# Tuning a minibinder against a pyrin domain-containing protein

The target is a pyrin domain-containing protein from *Salvator merianae*.

Target sequence: MKAPATWLRLCVSMAPLEEKELEKFTRRLRDLPVQQGSERIPGAQLQRATAGETSGLLLCYYGEDYAVQVAEGTLRAAGCALQADWLRQTNSGLQKLGQ

Starting binder: NKIIKKIIKIIKKIFKPFKKFINKVSPSSSDKAKEKSKELSEFTEAMFLAIEFLEEFAEKGKKENPEEVLEVILMILEKFLDFIIELVEELQ

Predicted starting complex, target first:
Amino acid sequence: MKAPATWLRLCVSMAPLEEKELEKFTRRLRDLPVQQGSERIPGAQLQRATAGETSGLLLCYYGEDYAVQVAEGTLRAAGCALQADWLRQTNSGLQKLGQ
Amino acid sequence: NKIIKKIIKIIKKIFKPFKKFINKVSPSSSDKAKEKSKELSEFTEAMFLAIEFLEEFAEKGKKENPEEVLEVILMILEKFLDFIIELVEELQ
Repeated sequence: MKAPATWLRLCVSMAPLEEKELEKFTRRLRDLPVQQGSERIPGAQLQRATAGETSGLLLCYYGEDYAVQVAEGTLRAAGCALQADWLRQTNSGLQKLGQ
Repeated sequence: NKIIKKIIKIIKKIFKPFKKFINKVSPSSSDKAKEKSKELSEFTEAMFLAIEFLEEFAEKGKKENPEEVLEVILMILEKFLDFIIELVEELQ
């Protein structure tokens, strides 16, 4: 597994989401504009994806740094500010340790 | 509710010494073992931050079903054990 600490942070930020909230999150991911040079995450793979599966897809398609930025923004847009704040805070702390 | 908090406290107590152990993996280990040890150290730090977040989230009453929080904690512990097994294999 690539970037396992980041995968864990992404997974945990989504894990408290109820099914309705997770659907809102993945729908927003599906509708995101594709960054130039990036592939769109297939909607079929996001359908019924668990928090862990969604986190893996984010890392696979966007890479470690962009996946975190996308997840934070999408969580905040879905009304999940506590989770988005936590994800941002842990990024700064773990980034220092990763040096 | 109270049971989940107790379980989380026990888990923290058991795994806190592992954090110190992982950070002291011998420098004479293979390059692959050193890389795995560094990844495990980073994962362990993230794991403790995640458990603290999930405990706070459950305590504030945002979730009425603490079993979901426990399931996530168990998933985290499973991944942690997978990492330990991989590191032990690299040290052989």

Every structure and outcome here is a computer prediction, not a laboratory measurement.

## 1. Does Ala46→Val + Leu54→Phe make a better or a worse binder?

A better one, the prediction says, and it becomes the baseline. Binder Val46 meets target Leu8 and Arg9, where alanine touched Ala5. Binder Phe54 keeps leucine's contact with target Val12 and adds Ala15 and Pro16. Both larger side chains plausibly bury more nonpolar surface.

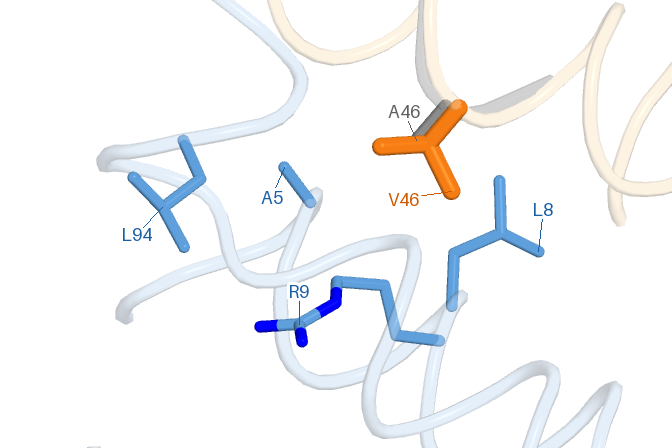
Ala46→Val beside target Ala5, Leu8 and Arg9, with the old side chain gray, the new one orange and the target's residues blue. Each close-up shows one of several predicted models, with close polar atoms joined by dashes; the text counts only contacts that most of the models share.

## 2. Is the effect of Leu49→Phe + Phe57→His + Asn65→Thr positive, negative or null?

Negative for predicted affinity, so the baseline stays. Binder Phe49 gains contacts, but the more polar His57 only grazes target Pro16, where phenylalanine covered Pro16, Leu82 and Gln83. Binder Thr65 also loses asparagine's hydrogen bonds to the target backbone at Pro16 and Leu17.

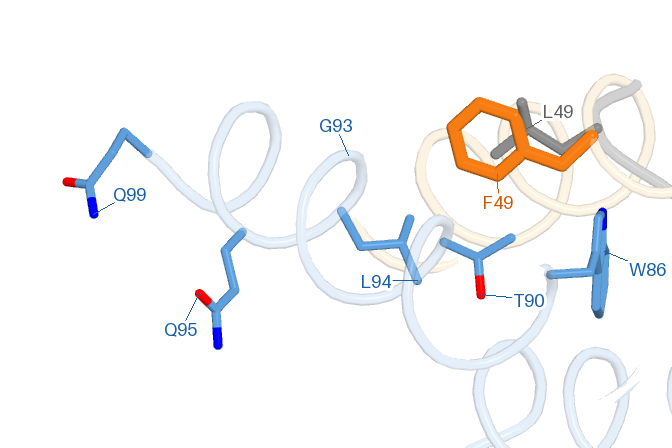
Leu49→Phe near target Trp86, Thr90 and Gly93.

## 3. Would you expect Leu49→Met + Glu68→Arg + Glu71→Gln to loosen the hold?

No, the modelled hold tightens, and all three carry forward. Binder Arg68 forms a salt bridge with target Glu19 and a hydrogen bond to Leu17's backbone. A positive charge probably suits this acidic loop better than glutamate does. Binder Met49 adds target Gly93, while position 71 makes no steady contact either way.

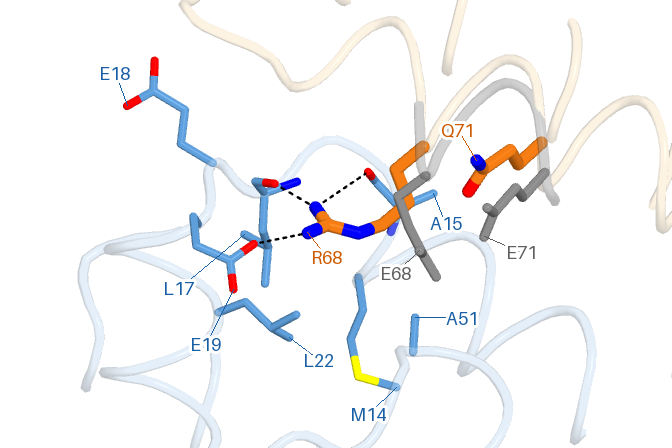
Glu68→Arg and Glu71→Gln near target Ala15, Leu17 and Glu19.

## 4. How does Glu45→Phe + Ala50→Val change binding?

It erodes predicted binding, and the baseline stands. Both new side chains touch more of the target, Phe45 adding Gly93 and Leu94, and Val50 adding Leu8 and Trp86. But binder Phe54 loses target Ala15, and binder Phe57 loses target Gln83. The added bulk may prop the surfaces apart.

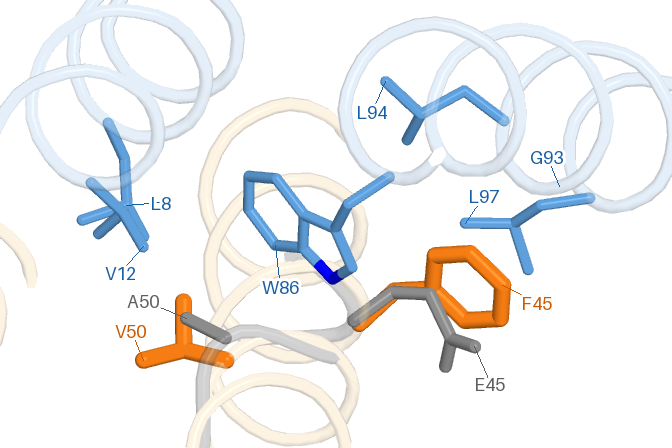
Glu45→Phe and Ala50→Val with target Leu8, Val12, Trp86 and Leu94.

## 5. Could Phe53→Ala + Phe54→Trp + Val72→Ile give a tighter hold?

No, the computed hold is looser, so none is kept. Binder Phe53 spans target Val12, Pro16, Gln83 and Trp86, whereas alanine reaches only Trp86. Despite their size, binder Trp54 merely brushes target Val12 and Ala15, and binder Ile72 loses target Cys11.

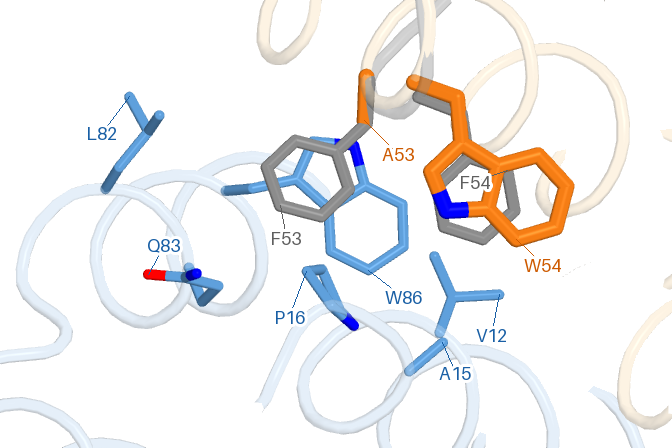
Phe53→Ala and Phe54→Trp with target Val12, Ala15, Pro16 and Trp86.

## 6. Is the binder better or worse with Arg68→Val + Ile76→Leu?

Worse, as predicted here, and the baseline holds. Binder Val68 still touches target Ala15, but cannot supply arginine's salt bridge or side-chain hydrogen bond. Binder Leu76 also drops isoleucine's contact with target Leu8.

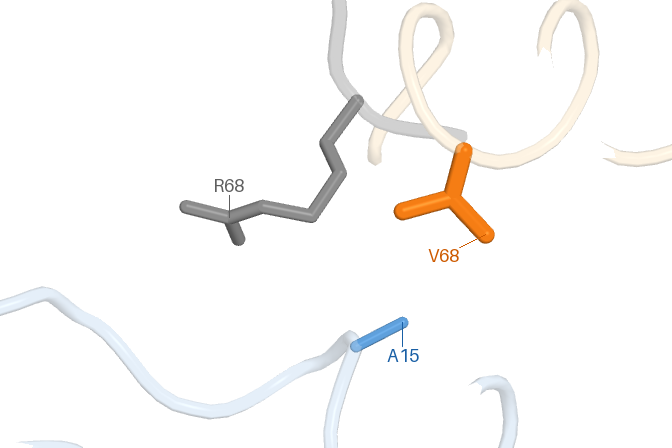
Arg68→Val beside target Ala15, with the old binder laid onto the new pose.

## 7. Which way does Ala50→Gly + Leu70→Ala + Ile73→Leu move affinity?

Predicted affinity rises, giving a new baseline. Binder Gly50 gives up alanine's packing against target Val12, and positions 70 and 73 have no steady target contact before or after. Binder Phe53 gains target Leu82, perhaps because glycine lets the helix settle closer, but the contacts explain little.

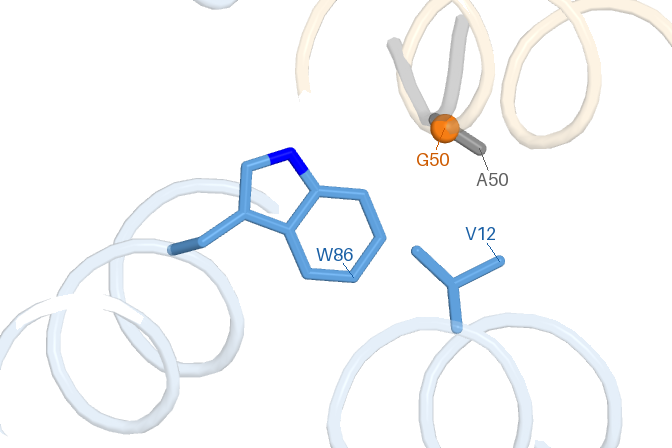
Ala50→Gly near target Val12 and Trp86.

## 8. Would you expect Phe54→Tyr + Val72→Glu to weaken the grip?

Yes, the modelled grip is far weaker, and both are discarded. Binder Tyr54 keeps target Val12 and Ala15 and adds Pro16, while binder Glu72 loses valine's contact with target Cys11. Putting a hydroxyl and a charge against this nonpolar patch probably costs them favorable interactions with water.

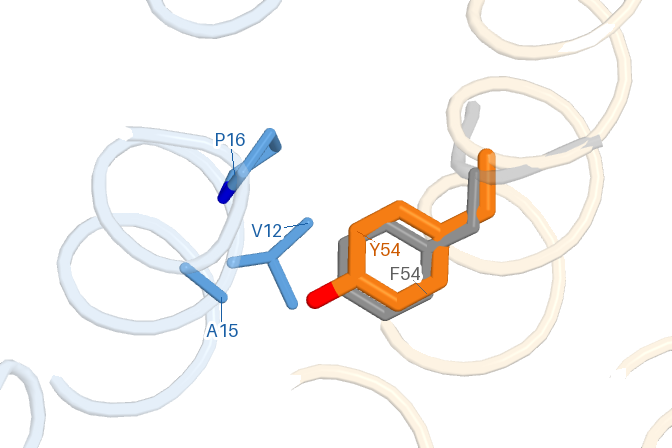
Phe54→Tyr with target Val12, Ala15 and Pro16.

## 9. What does Asn65→Asp + Val72→Glu do to binding?

It sharply erodes predicted binding, leaving the baseline in place. Binder Asp65 loses the backbone hydrogen bond to target Pro16 and may be repelled by the nearby target glutamates. Binder Glu72 trades target Cys11 for Ala51, again placing a charge on nonpolar surface.

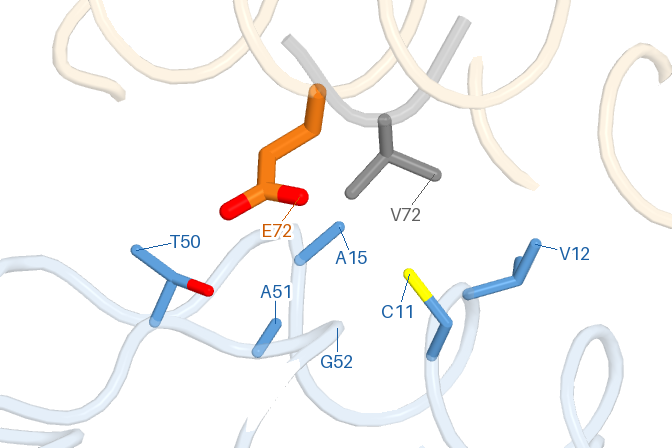
Val72→Glu near target Cys11, Ala15 and Ala51.

## 10. Could Glu42→Met + Ile76→Tyr strengthen the hold?

Yes, the computed hold is tighter, and this becomes the baseline. Binder Met42 rests on target Gly98, where glutamate only skimmed Ala5 and Leu94. Binder Tyr76 touches target Leu8 less than isoleucine does. The gain may come from improved seating nearby, as binder Val46, Met47 and Met49 pick up target Ala5, Leu8 and Leu94, respectively.

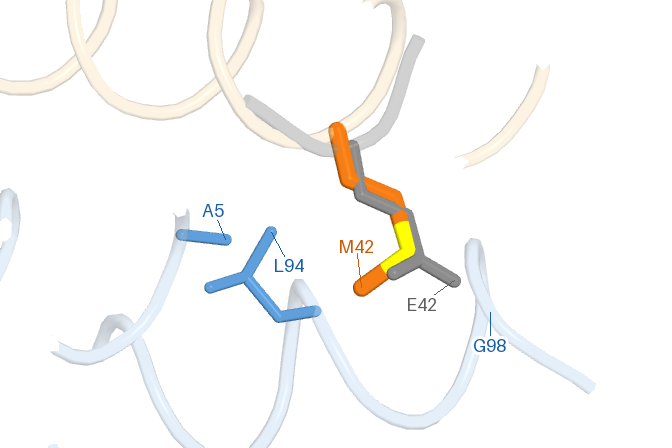
Glu42→Met with target Ala5, Leu94 and Gly98.

## 11. Does Phe43→Val + Phe53→Tyr + Val69→Gly yield a better or a worse binder?

A worse one in the prediction, so the baseline remains. The pose shifts. Binder Tyr53 gains a hydrogen bond to target Ser13's backbone but leaves Leu82. The smaller binder residues Val43 and Gly69 lose target Leu8 and Ala15, respectively, which may remove support at both ends of that helix.

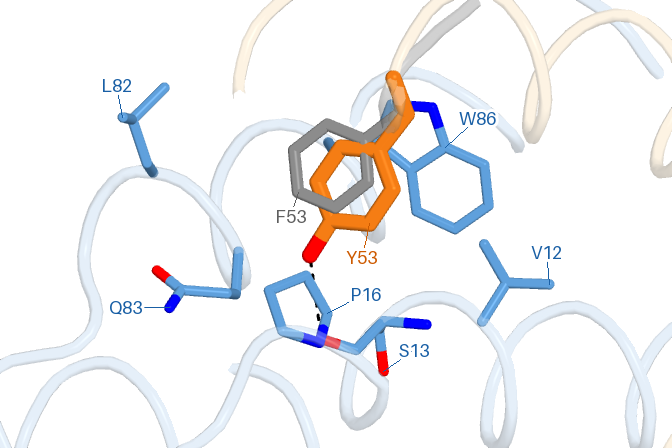
Phe53→Tyr with target Ser13, Pro16, Leu82 and Trp86.

## 12. Is the effect of Met47→Phe + Glu64→Trp + Met75→Phe positive, negative or null?

Strongly negative for predicted affinity, and none is retained. The rings add no partners: binder Trp64 still meets target Pro16, and binder Phe75 still meets target Trp7. Binder Phe47 has only a glancing contact with target Leu8, where flexible methionine may fit more easily.

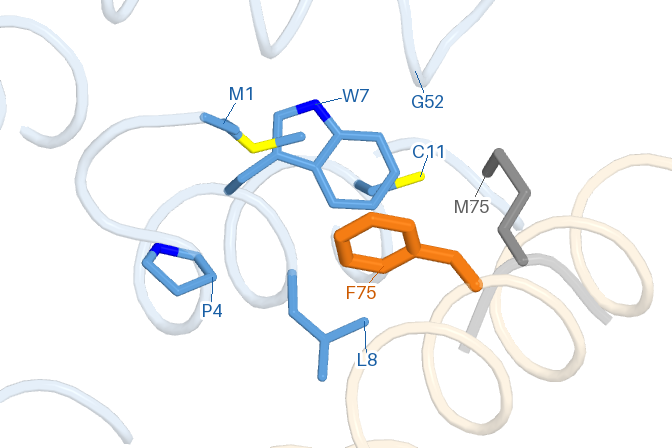
Met75→Phe near target Trp7, Leu8 and Cys11.

## 13. Would you expect Met47→Trp + Phe54→Leu + Lys60→Arg to loosen the hold?

Yes, the modelled hold loosens greatly, and the baseline stays. Binder Leu54 loses phenylalanine's contacts with target Val12 and Ala15, and the binder's backbone hydrogen bonds to target Pro16 and Trp86 disappear. Binder Trp47 keeps target Leu8, while position 60 remains marginal.

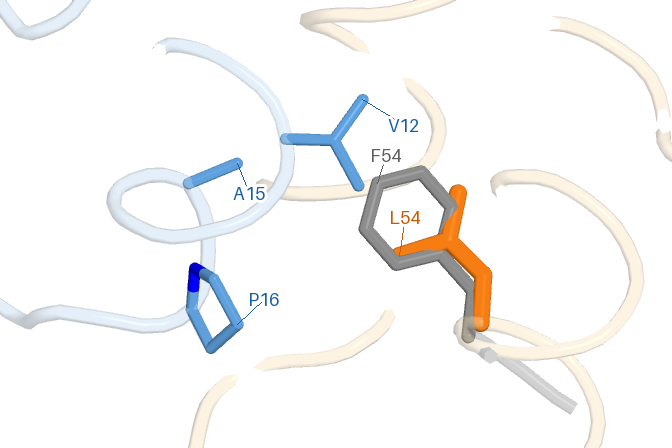
Phe54→Leu with target Val12, Ala15 and Pro16.

## 14. How does Phe53→Tyr + Val72→Glu affect binding?

It erodes predicted binding, so both are dropped. Binder Tyr53 again bonds to target Ser13 and leaves Leu82. Binder Glu72 just grazes target Ala15, where valine covers Cys11, Val12 and Ala15. The new hydrogen bond apparently cannot repay the lost packing.

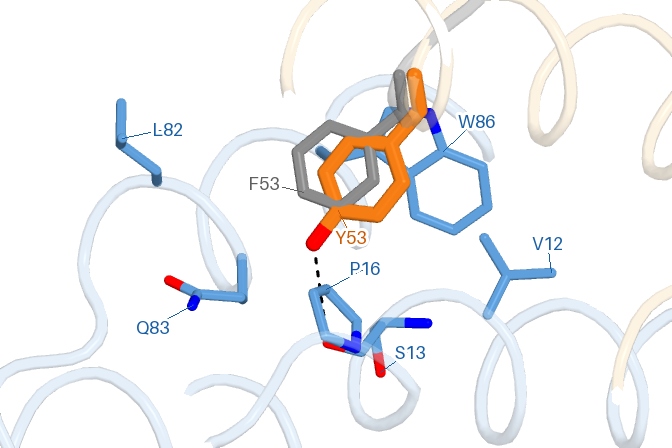
Phe53→Tyr beside target Val12, Ser13 and Leu82.

## 15. Could Tyr76→Trp + Lys79→Arg give a tighter hold?

No, the computed hold is much looser, and the baseline is unchanged. Binder Trp76 gains firmer contact with target Leu8, but binder Arg79 abandons target Met1 and Trp7 and only brushes Pro4. Lysine's hydrocarbon stem may fit there better, though the contacts hardly explain so large a drop.

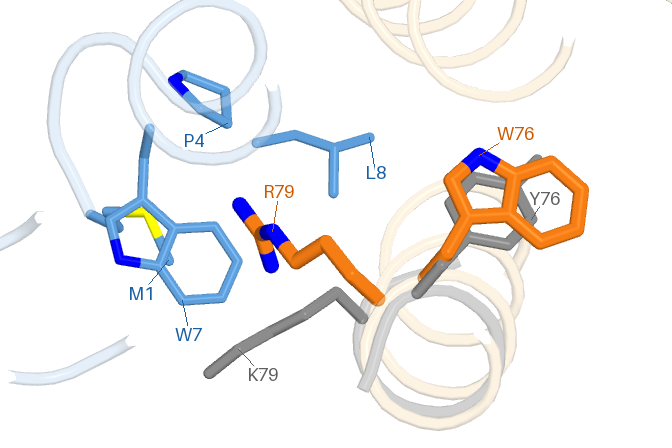
Lys79→Arg and Tyr76→Trp with target Met1, Pro4, Trp7 and Leu8.

## 16. Is the binder better or worse with Met49→Ile + Asn65→Met + Val72→Phe?

It is predicted to be far worse, and is set aside. The complex is too uncertain to read new contacts from. In the baseline, binder Asn65 hydrogen-bonds to target Glu19, which methionine's side chain cannot mimic, and Val72 occupies a spot that phenylalanine may overfill.

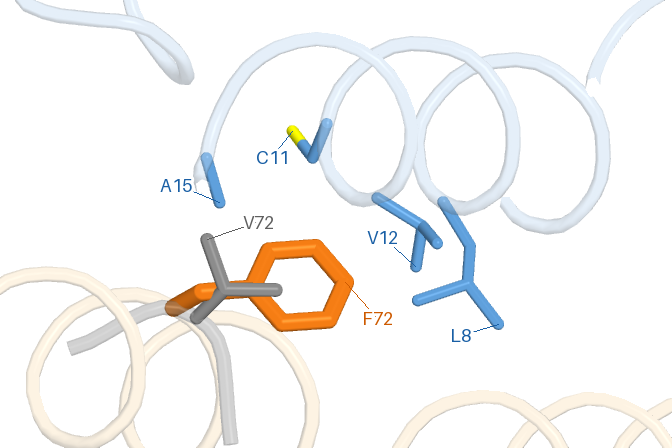
Val72→Phe near target Cys11, Val12 and Ala15.

## What this target wants

The best design comes from step 10 and combines the mutations of steps 1, 3, 7 and 10. Its predicted binding is far better than the starting binder's, with a confidently modelled interface.

Final binder: NKIIKKIIKIIKKIFKPFKKFINKVSPSSSDKAKEKSKELSMFTEVMFMGIEFFEEFAEKGKKENPERVAQVLLMYLEKFLDFIIELVEELQ

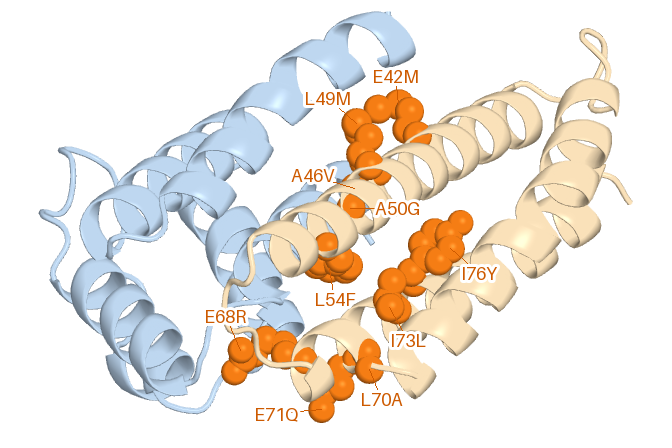
The final complex, with the target pale blue, the binder pale orange and side chains that differ from the start as orange spheres.

Mutations always came in groups, so each single-residue preference is an inference.

The predictions favor a nonpolar center. Binder Phe53, Phe54 and Phe57 cover target Val12, Ala15, Pro16, Leu82, Gln83 and Trp86, with a compact Val72 beside Cys11. Binder Phe43, Val46 and Met47 surround target Leu8, while Met42 and Met49 follow the target helix from Trp86 to Gly98. Binder position 50 appears best kept tiny.

At the rim, the predictions favor binder Asn65 and a positive Arg68 facing the target's Pro16–Glu19 loop, and Lys79 against target Met1 and Trp7.

On the binder, they argue against a charge or extra bulk at 72, an acid at 65 or 68, large rings at 47, and replacing any of the three central phenylalanines, even with tyrosine. Extra contacts alone do not reliably improve predicted binding when neighboring ones are lost.